# Fitting an antibody to coiled-coil domain-containing protein 94

A lysine projected from a strand of the target, coiled-coil domain-containing protein 94 from Nosema, and met both chains of the starting antibody Fv. Just past it came a short loop and a tyrosine, with further strands and a helix completing the site.

The target sequence: MQSKGRKKSSYAPHSVRFATPFTIKCTKCGEYIVKNKRHNALKEVAVGEAFHDVQSFRFYIKCVNCKITMSIKTKPEWGEYVTEIGCVRVDKAQSEILESKESARDSLIEYEKELEALKKDVYSIMDSENYL

The starting antibody: VH: EVKLHQSGAELVNPGASVKISCKAPGYSSTRSFFEWVKQRPGHGLEWIGEIITRYGQANYNEKFKDKATFTADTSSNTAYMQLSSLTSDDSAVYYCAKPPFDYWGQGTTVTVSS VL: DIELTQSPSSMYASLGERVTITCKASQDIYGNVNWFQQKPGKSPKTLIYHAEELEDGVPSRFSGSGSGQDYSLIISSLEFEDMGIYYCLQNGELSVTFGGGTKLELK

This is the structural model for those sequences.
Amino acid sequence: MQSKGRKKSSYAPHSVRFATPFTIKCTKCGEYIVKNKRHNALKEVAVGEAFHDVQSFRFYIKCVNCKITMSIKTKPEWGEYVTEIGCVRVDKAQSEILESKESARDSLIEYEKELEALKKDVYSIMDSENYL
Amino acid sequence: EVKLHQSGAELVNPGASVKISCKAPGYSSTRSFFEWVKQRPGHGLEWIGEIITRYGQANYNEKFKDKATFTADTSSNTAYMQLSSLTSDDSAVYYCAKPPFDYWGQGTTVTVSS
Amino acid sequence: DIELTQSPSSMYASLGERVTITCKASQDIYGNVNWFQQKPGKSPKTLIYHAEELEDGVPSRFSGSGSGQDYSLIISSLEFEDMGIYYCLQNGELSVTFGGGTKLELK
């Protein structure tokens, strides 16, 4: 008859915002990416890895430092995530230390950006005062 | 070829300590990690651990947890490894490297005398 | 820790010969394997990262392959300068381990 099934776009890779489920270390450059930081990611179905009709998904993110591709995959049989290529999971105790230090570092970086923007504005004002 | 520059050879007595330095080029800055590796003649390569210079955080191989201590000076882009309570088993060449071992220091030979 | 079993521990090969060195991990490491060359009296030099990615400046006769637990370094046509010791390394977990090494000597 006329009804046609349409392949769902969920099989095609697509962009998502992905919060890292745990702290990972880049295996190329050693940079840490702390738990719960959100990243632009490419999401795809991990074909052939479903468990009882629950799909397995793979997420690709870029290392913030060296830009290599890293992958993290869901394990539907255990309700958890695992690392694949480009990254390794950091243990919980170390992760908590890094999360605390990264939060403090992020606050300092944002403060420094605000100071640089303020300096730029002041410098621009001082330059215009020097012209007739 | 980019190189890490390590401190010179050490001849030390049993039971003493030694501190090895590893200096990176200035542009490899505060986001760098340093790896430390031991090589004894005929024993291959052993990973001692790493230090994240930005955080001053170290990850040690369990075998070396009571032997090695890592520190860093981010202002000079220099990492340090101290080896304590030296025995003849500690006589080796010690390398530093940038992760993931992209480039290496020239090595520092430590010889523990009797 | 993940153990790496590297084979053979030593070998002789002729110029122009195809050489294969293997590295078997105690668990799946998802291609998180590096290969190094060390010549006598020198620091190790990285050849391959992520199992198959060639480092810049490394001759194209070197290649890597494998998946899961089984990985290989291949030299398609051996040259005199390729003599030395080869190591695999895994960084598929936080604790890094090296293979035992393969000494490659001219026949």

All structures here were computed rather than measured, as was every verdict on whether binding rose, fell or held. Numbering runs sequentially along each chain, not by an antibody scheme. Antibody residues are marked heavy or light, and all others belong to the target.

## 1. Heavy E50Y, light Y30N and light Y49Q

At the start, heavy E50 in CDR-H2 formed a salt bridge with that lysine, K25, and a hydrogen bond with Y32. Light Y30 in CDR-L1 rested against E84, and light Y49 in the framework against K28.

Basically, these substitutions pushed predicted binding sharply downward. No reliable pose emerged, so the new contacts were unknown. Losing the acid beside K25 was a plausible cause, though two aromatic contacts were also at stake.

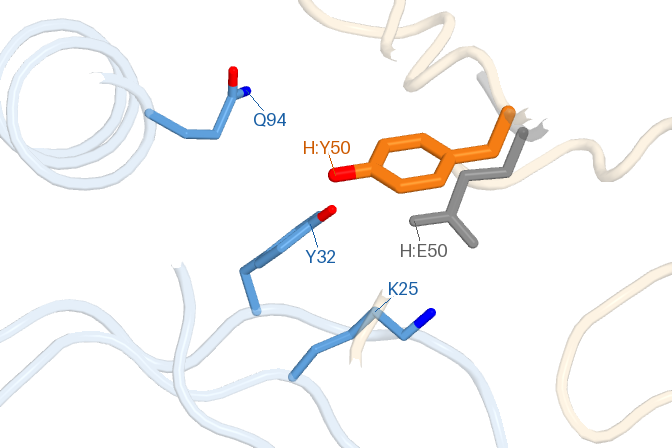
Heavy E50Y, laid onto the earlier pose near target K25, Y32 and Q94, with the old side chain gray, the new one orange and target residues blue. Only one of the repeated predictions is pictured each time, with dashes for its possible hydrogen bonds; the discussion ignores those that don't recur across predictions.

## 2. Heavy F33R and heavy P99T

Heavy F33 in CDR-H1 lay across the target from C29 to Y32, and heavy P99 in CDR-H3 touched C29.

The computed binding call was essentially no change, so the starting design stayed. The arginine hydrogen-bonded to the backbone of C29 and G30, while the threonine only grazed the loop. Repulsion between the arginine and nearby K25 may have offset the new bonds.

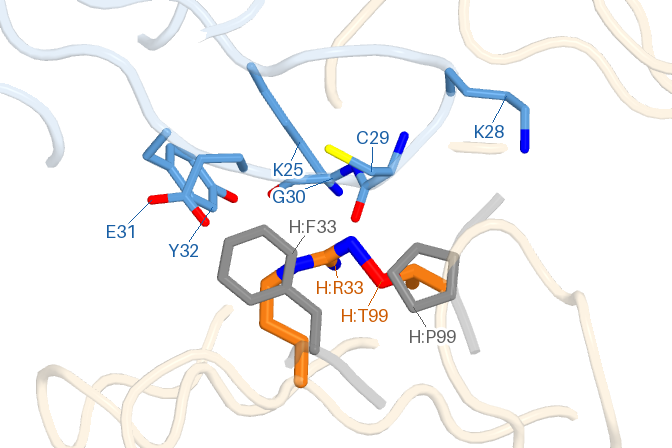
Heavy F33R and heavy P99T beside target K25 and K28 through Y32.

## 3. Heavy R31K and heavy F33S

Here the same phenylalanine was replaced along with heavy R31, which paired with E31 but sat near the like charge of R105.

The predicted outlook for binding was positive, and both substitutions were carried forward. The new lysine found no steady partner and the serine hardly reached the target, but heavy E35 gained a salt bridge with K25. Removing the ring may have let those charges meet, although neither substitution was tested alone.

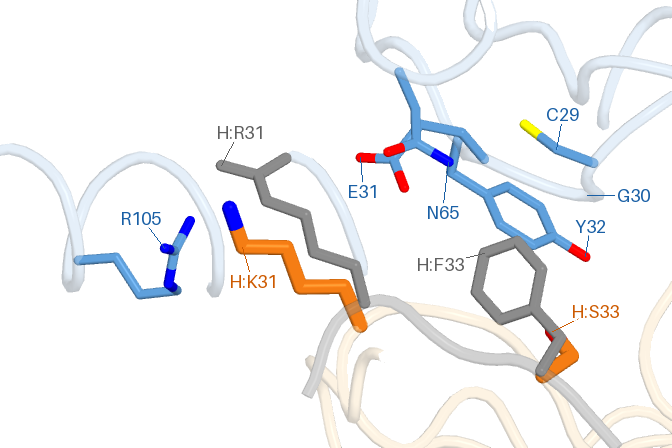
Heavy F33S and heavy R31K with target C29 through Y32, N65 and R105.

## 4. Heavy S32R and light H50K

Heavy S32 only brushed C29. Light H50, in CDR-L2, hydrogen-bonded to T27 and nestled against I68 and I85.

Modelling placed this pair far below the best design so far. The lysine kept I85 and reached the T69 backbone but gave up T27 and I68, and the arginine made little contact. The compact histidine ring probably suited that partly hydrophobic spot better, though the bulky arginine could share the blame.

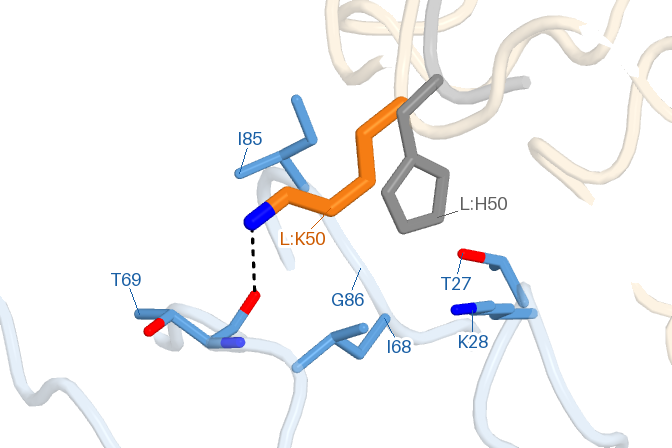
Light H50K among target T27, I68, T69 and I85.

## 5. Heavy P99G and heavy P100M

Now to the adjacent prolines of CDR-H3. Heavy P99 touched C29 and G30, and heavy P100 touched K28.

With both replaced, the antibody was predicted to bind more tightly, and it became the best design so far. The glycine made little contact, but the methionine stretched along K25 and T27 through G30. Elsewhere, heavy S29 bonded to E31, and heavy K31 to E102 and the Y32 backbone. The long, flexible side chain likely followed the loop's contour, perhaps helped by the glycine's backbone freedom.

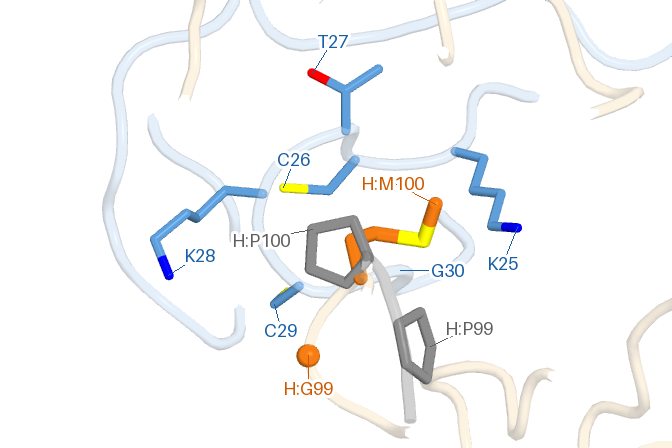
Heavy P100M and heavy P99G against target K25 through G30.

## 6. Heavy I52D and heavy M100P

Heavy I52 in CDR-H2 leaned on Y32, while heavy M100 covered the loop we just saw.

These substitutions appeared detrimental to modelled binding. The aspartate still met Y32, but the proline lost K25 and G30, and the recent bonds from heavy S29 and heavy K31 disappeared. Reduced coverage of the loop could explain this, as could the cost of partly burying a charge against an aromatic ring.

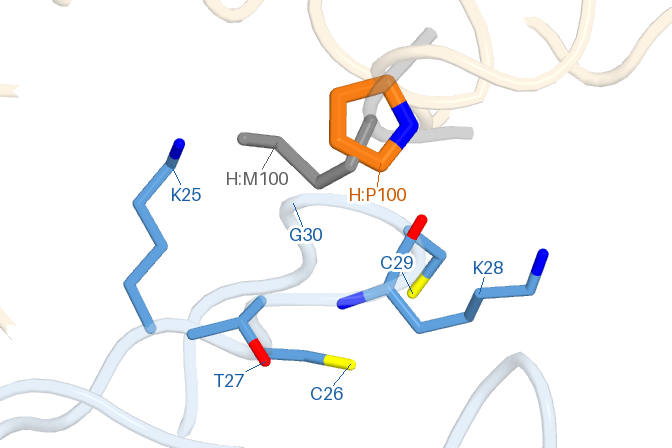
Heavy M100P beside target K25 through G30.

## 7. Heavy S33G and heavy Y55L

By now heavy S33 hydrogen-bonded to K25 and the G30 backbone. Heavy Y55 in CDR-H2 lay on the helix at L98 and K101, bonding to K101 and E102.

Basically, the pair drove predicted binding down. The glycine held no steady contact, and the leucine touched I97 and L98 without hydrogen bonds. Both positions lost polar contacts, so either might have been responsible.

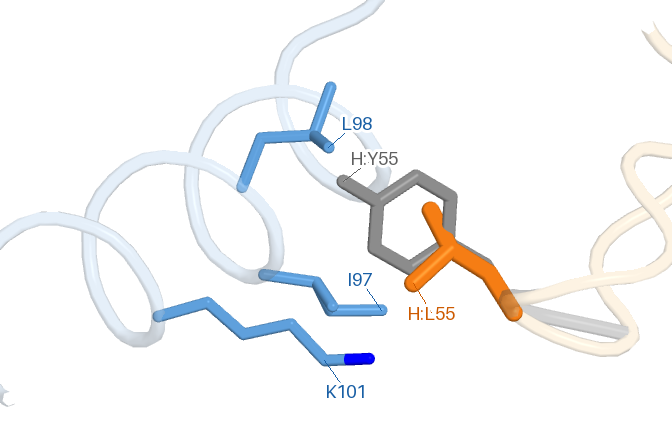
Heavy Y55L near target I97, L98 and K101, with the old binder laid onto the new pose.

## 8. Heavy R54Y, heavy Q57T and light G31Q

Along the helix, heavy R54 sat near the positive R105 and heavy Q57 touched L98. Light G31 scarcely reached I85.

The call on predicted binding was about even, and nothing was kept. The tyrosine lay against R105 and bonded to it, the threonine added a bond to Q94, and the glutamine met I85. These contacts looked favorable and did not explain the lack of gain.

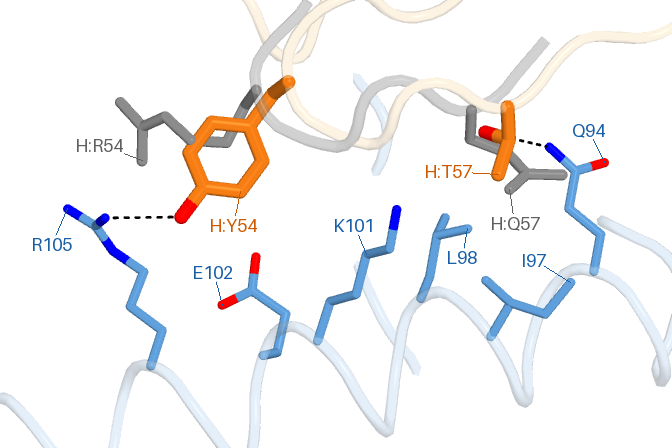
Heavy Q57T and heavy R54Y along target Q94, L98, E102 and R105.

## 9. Heavy S29N, heavy S32A and heavy S33D

Among the CDR-H1 serines, heavy S29 and heavy S32 bonded to E31, and heavy S33 to K25 and G30.

The computed binding outlook was roughly neutral, so the serines stayed. None of the replacements held the target firmly, but heavy R54 gained a salt bridge with E31 and heavy Y55 reached R105. CDR-H2 may have made up for what CDR-H1 released.

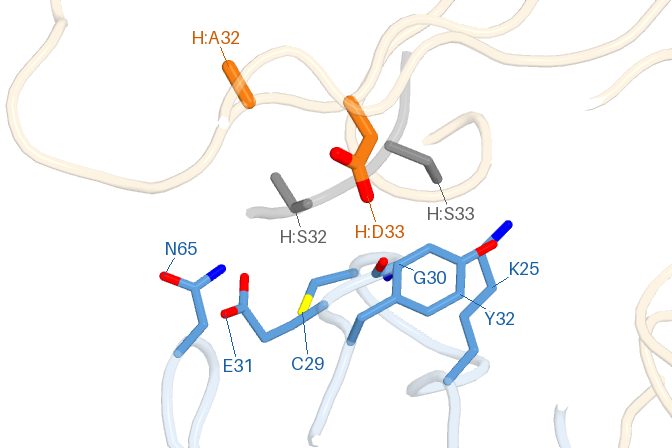
Heavy S33D and heavy S32A near target K25, G30, E31 and Y32.

## 10. Heavy I52L and heavy Q57T

Heavy I52 rested on Y32, and heavy Q57 on L98.

The prediction put this design about level with the best design so far, and it was set aside. The leucine touched both Y32 and L98, while the threonine shifted to K101. Exchanging one branched hydrophobic residue for another probably preserved the fit around Y32.

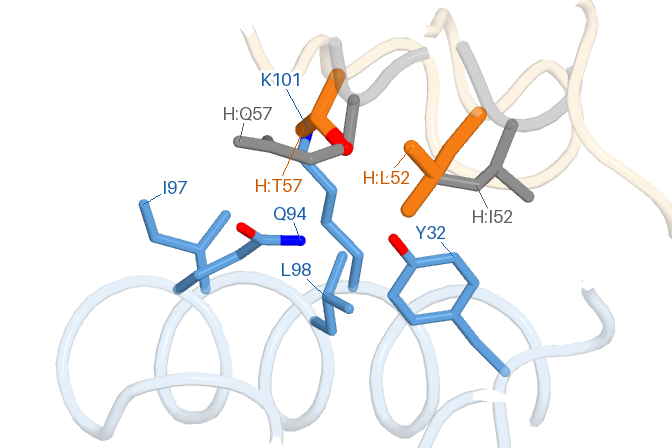
Heavy Q57T and heavy I52L with target Y32, L98 and K101.

## 11. Heavy R54Y and light G31Q

This design repeated part of design 8, replacing heavy R54 near R105 and light G31 at the edge of I85.

The resulting antibody was expected to bind about as tightly as the best design so far, and was not adopted. The tyrosine settled against R105 and the glutamine against I85. Apparently these positions were tolerant, and removing the like charge brought little net benefit.

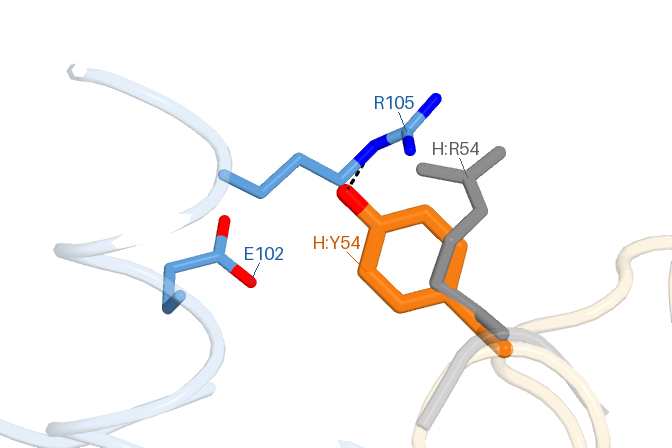
Heavy R54Y beside target E102 and R105.

## 12. Heavy Y55M, light Y30N and light E55R

Heavy Y55 held the helix at L98, K101 and E102. Light Y30 lay against E84, and light E55 in CDR-L2 formed a salt bridge with K28.

Together the substitutions appeared harmful to predicted binding. The methionine lost the E102 bond, the asparagine bonded to the E84 backbone, and the arginine found no lasting partner. Reversing the charge beside K25's neighbor K28 was a natural suspect, though both lost tyrosines could have mattered.

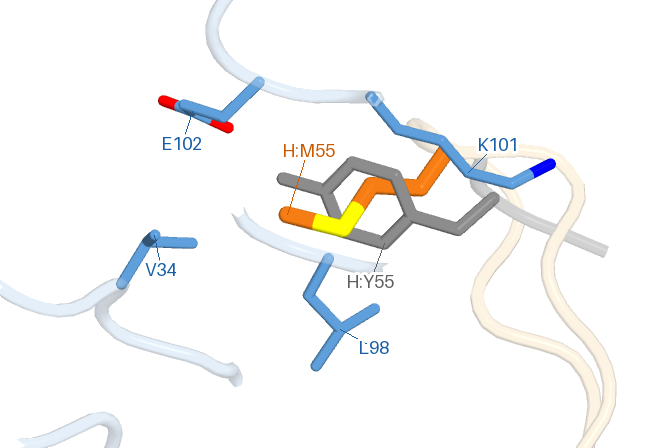
Heavy Y55M near target V34, L98, K101 and E102.

## 13. Heavy S32N, light L94I and light V96Y

Heavy S32 contacted E31. In CDR-L3, light L94 touched K25 and V90, while light V96 had no stable contact.

Basically, this combination moved predicted binding upward, and all three substitutions were carried forward. The tyrosine hydrogen-bonded to K25, the isoleucine moved onto V88, and the asparagine only skimmed the target. The tyrosine plausibly spanned a gap that valine could not, but its share was not isolated.

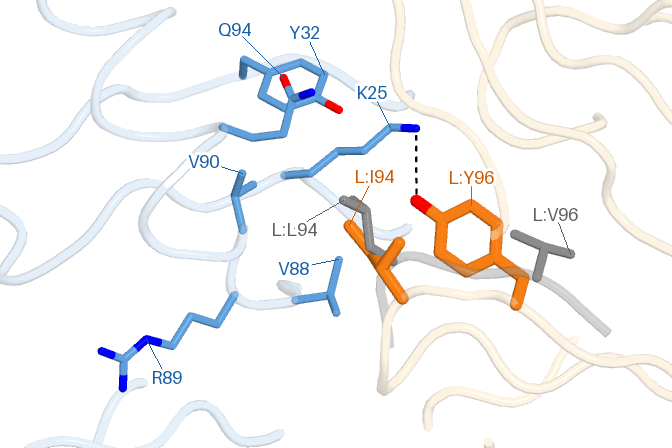
Light L94I and light V96Y with target K25, V88 and V90.

## 14. Heavy I52L and heavy M100P

In the updated design, heavy I52 touched Y32 and L98, and heavy M100 still lay along K25 and the loop.

The computed call was a large loss of binding. The proline retained only C29 and the leucine only Y32, while heavy R54 lost its salt bridges to E31 and E102. Since heavy I52L had been tolerated in design 10, removing the methionine was the likelier cause.

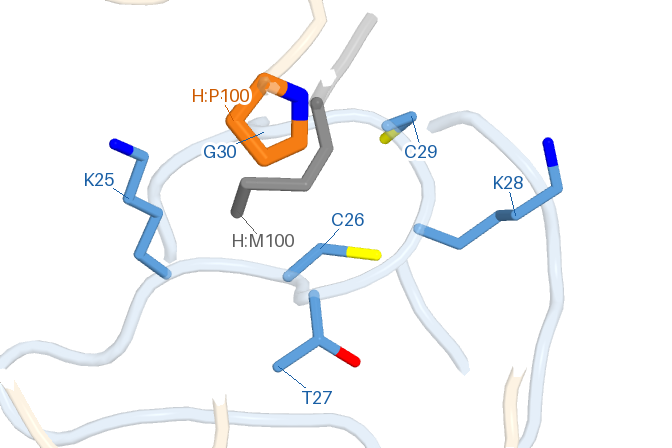
Heavy M100P against target K25 through G30.

## 15. Heavy Q57L and light Y96P

Heavy Q57 now bonded to Q94 and rested on I97 and L98, and light Y96 bonded to K25.

The modelled outlook for binding was negative. The leucine kept the hydrophobic contacts, but Q94 lost its links to this position, heavy A58 and heavy N59. The proline made no steady contact. Neither new side chain could form a hydrogen bond, which probably accounted for the decline.

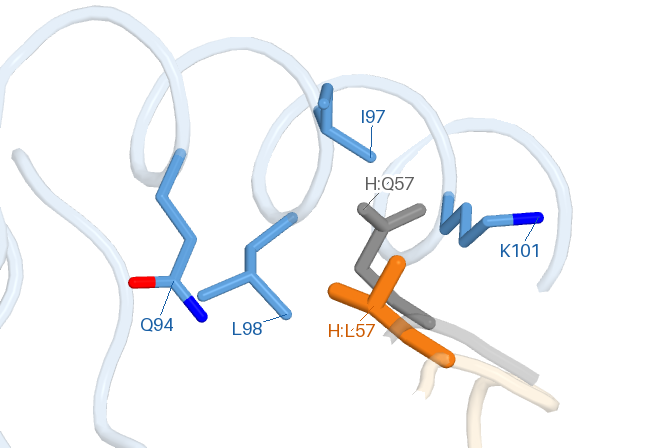
Heavy Q57L beside target Q94, I97, L98 and K101.

## 16. Heavy S33G, light E55Q and light I94L

Heavy S33 at this stage only grazed K25 and Y32. Light E55 paired with K28, and light I94 sat against V88.

Computation ranked this design below the best design so far. The glutamine lost the salt bridge, the leucine drew back from V88, and the glycine had no lasting contact. As in design 12, the result suggested that K28 favored an acidic partner, without singling that out.

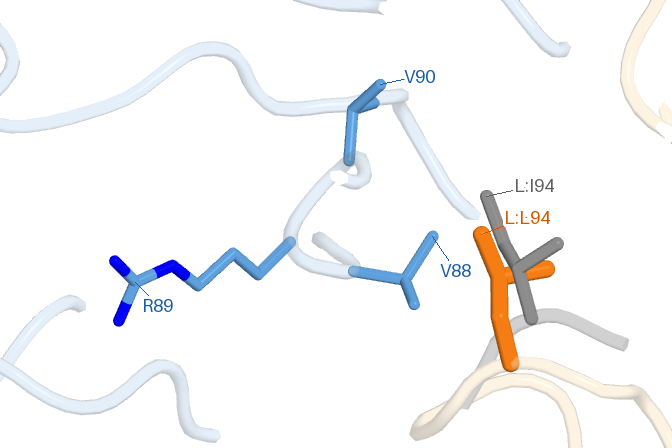
Light I94L near target V88, R89 and V90.

## 17. Heavy M100S and light N32L

Heavy M100 spanned the loop, while light N32 in CDR-L1 hydrogen-bonded to T27 and the backbone of E84 and G86.

This pair gave a predicted looser binder than the best design so far. The serine bonded to the C26 backbone and touched K28 but covered less surface. The leucine met T27 and I85 without the asparagine's bonds, and light Y30 slipped off E84. Either loss could have contributed.

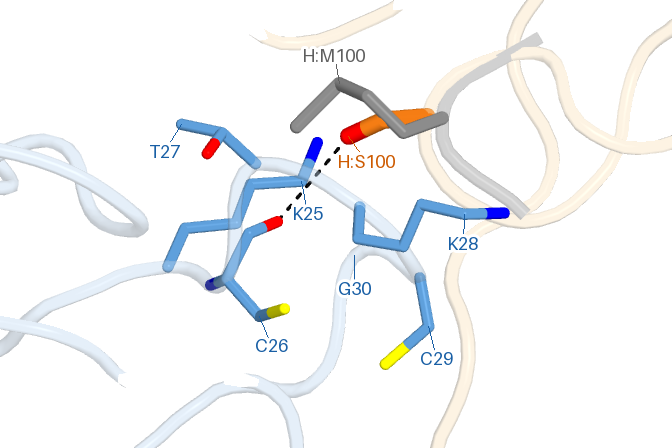
Heavy M100S beside target K25 through G30.

## What the predictions favored

Design 13 was the overall best, predicted to bind far better than the start. It carried heavy R31K, S32N, S33 in place of F33, P99G and P100M, together with light L94I and V96Y.

Its sequence: VH: EVKLHQSGAELVNPGASVKISCKAPGYSSTKNSFEWVKQRPGHGLEWIGEIITRYGQANYNEKFKDKATFTADTSSNTAYMQLSSLTSDDSAVYYCAKGMFDYWGQGTTVTVSS VL: DIELTQSPSSMYASLGERVTITCKASQDIYGNVNWFQQKPGKSPKTLIYHAEELEDGVPSRFSGSGSGQDYSLIISSLEFEDMGIYYCLQNGEISYTFGGGTKLELK

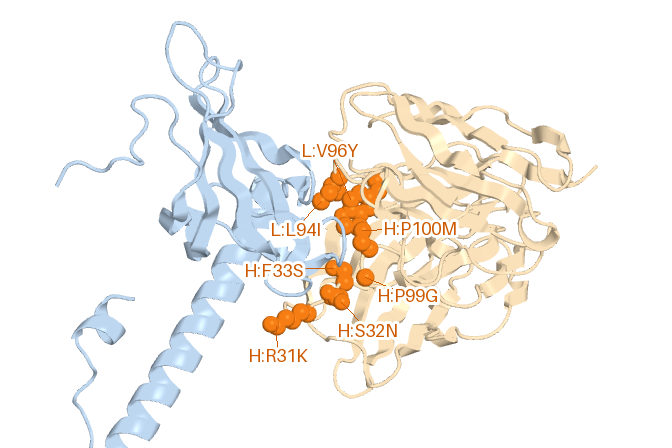
The whole final complex, with the target pale blue, the binder pale orange and side chains that differ from the start as orange spheres.

Because substitutions always came in groups, the lessons for single positions remained inferences. The predictions favored acids around the target's lysines: heavy E35 and heavy E50 at K25, joined by the hydroxyl of light Y96, and heavy D102 and light E55 at K28. The loop from T27 to G30 was best covered by the long, flexible heavy M100, with light N32, light H50 and light N91 hydrogen-bonding around T27. Target Y32 and V88 suited branched hydrophobic partners, heavy I52 and light I94. The helix favored side chains able both to pack and to hydrogen-bond, such as heavy Y55 and heavy Q57.

Heavy position 54 and light position 31 tolerated change, as did heavy position 33, although both designs with glycine there fell back. The predictions argued against removing the acids facing K25 or K28, shortening heavy M100, giving up heavy Y55, or disturbing the polar partners of T27.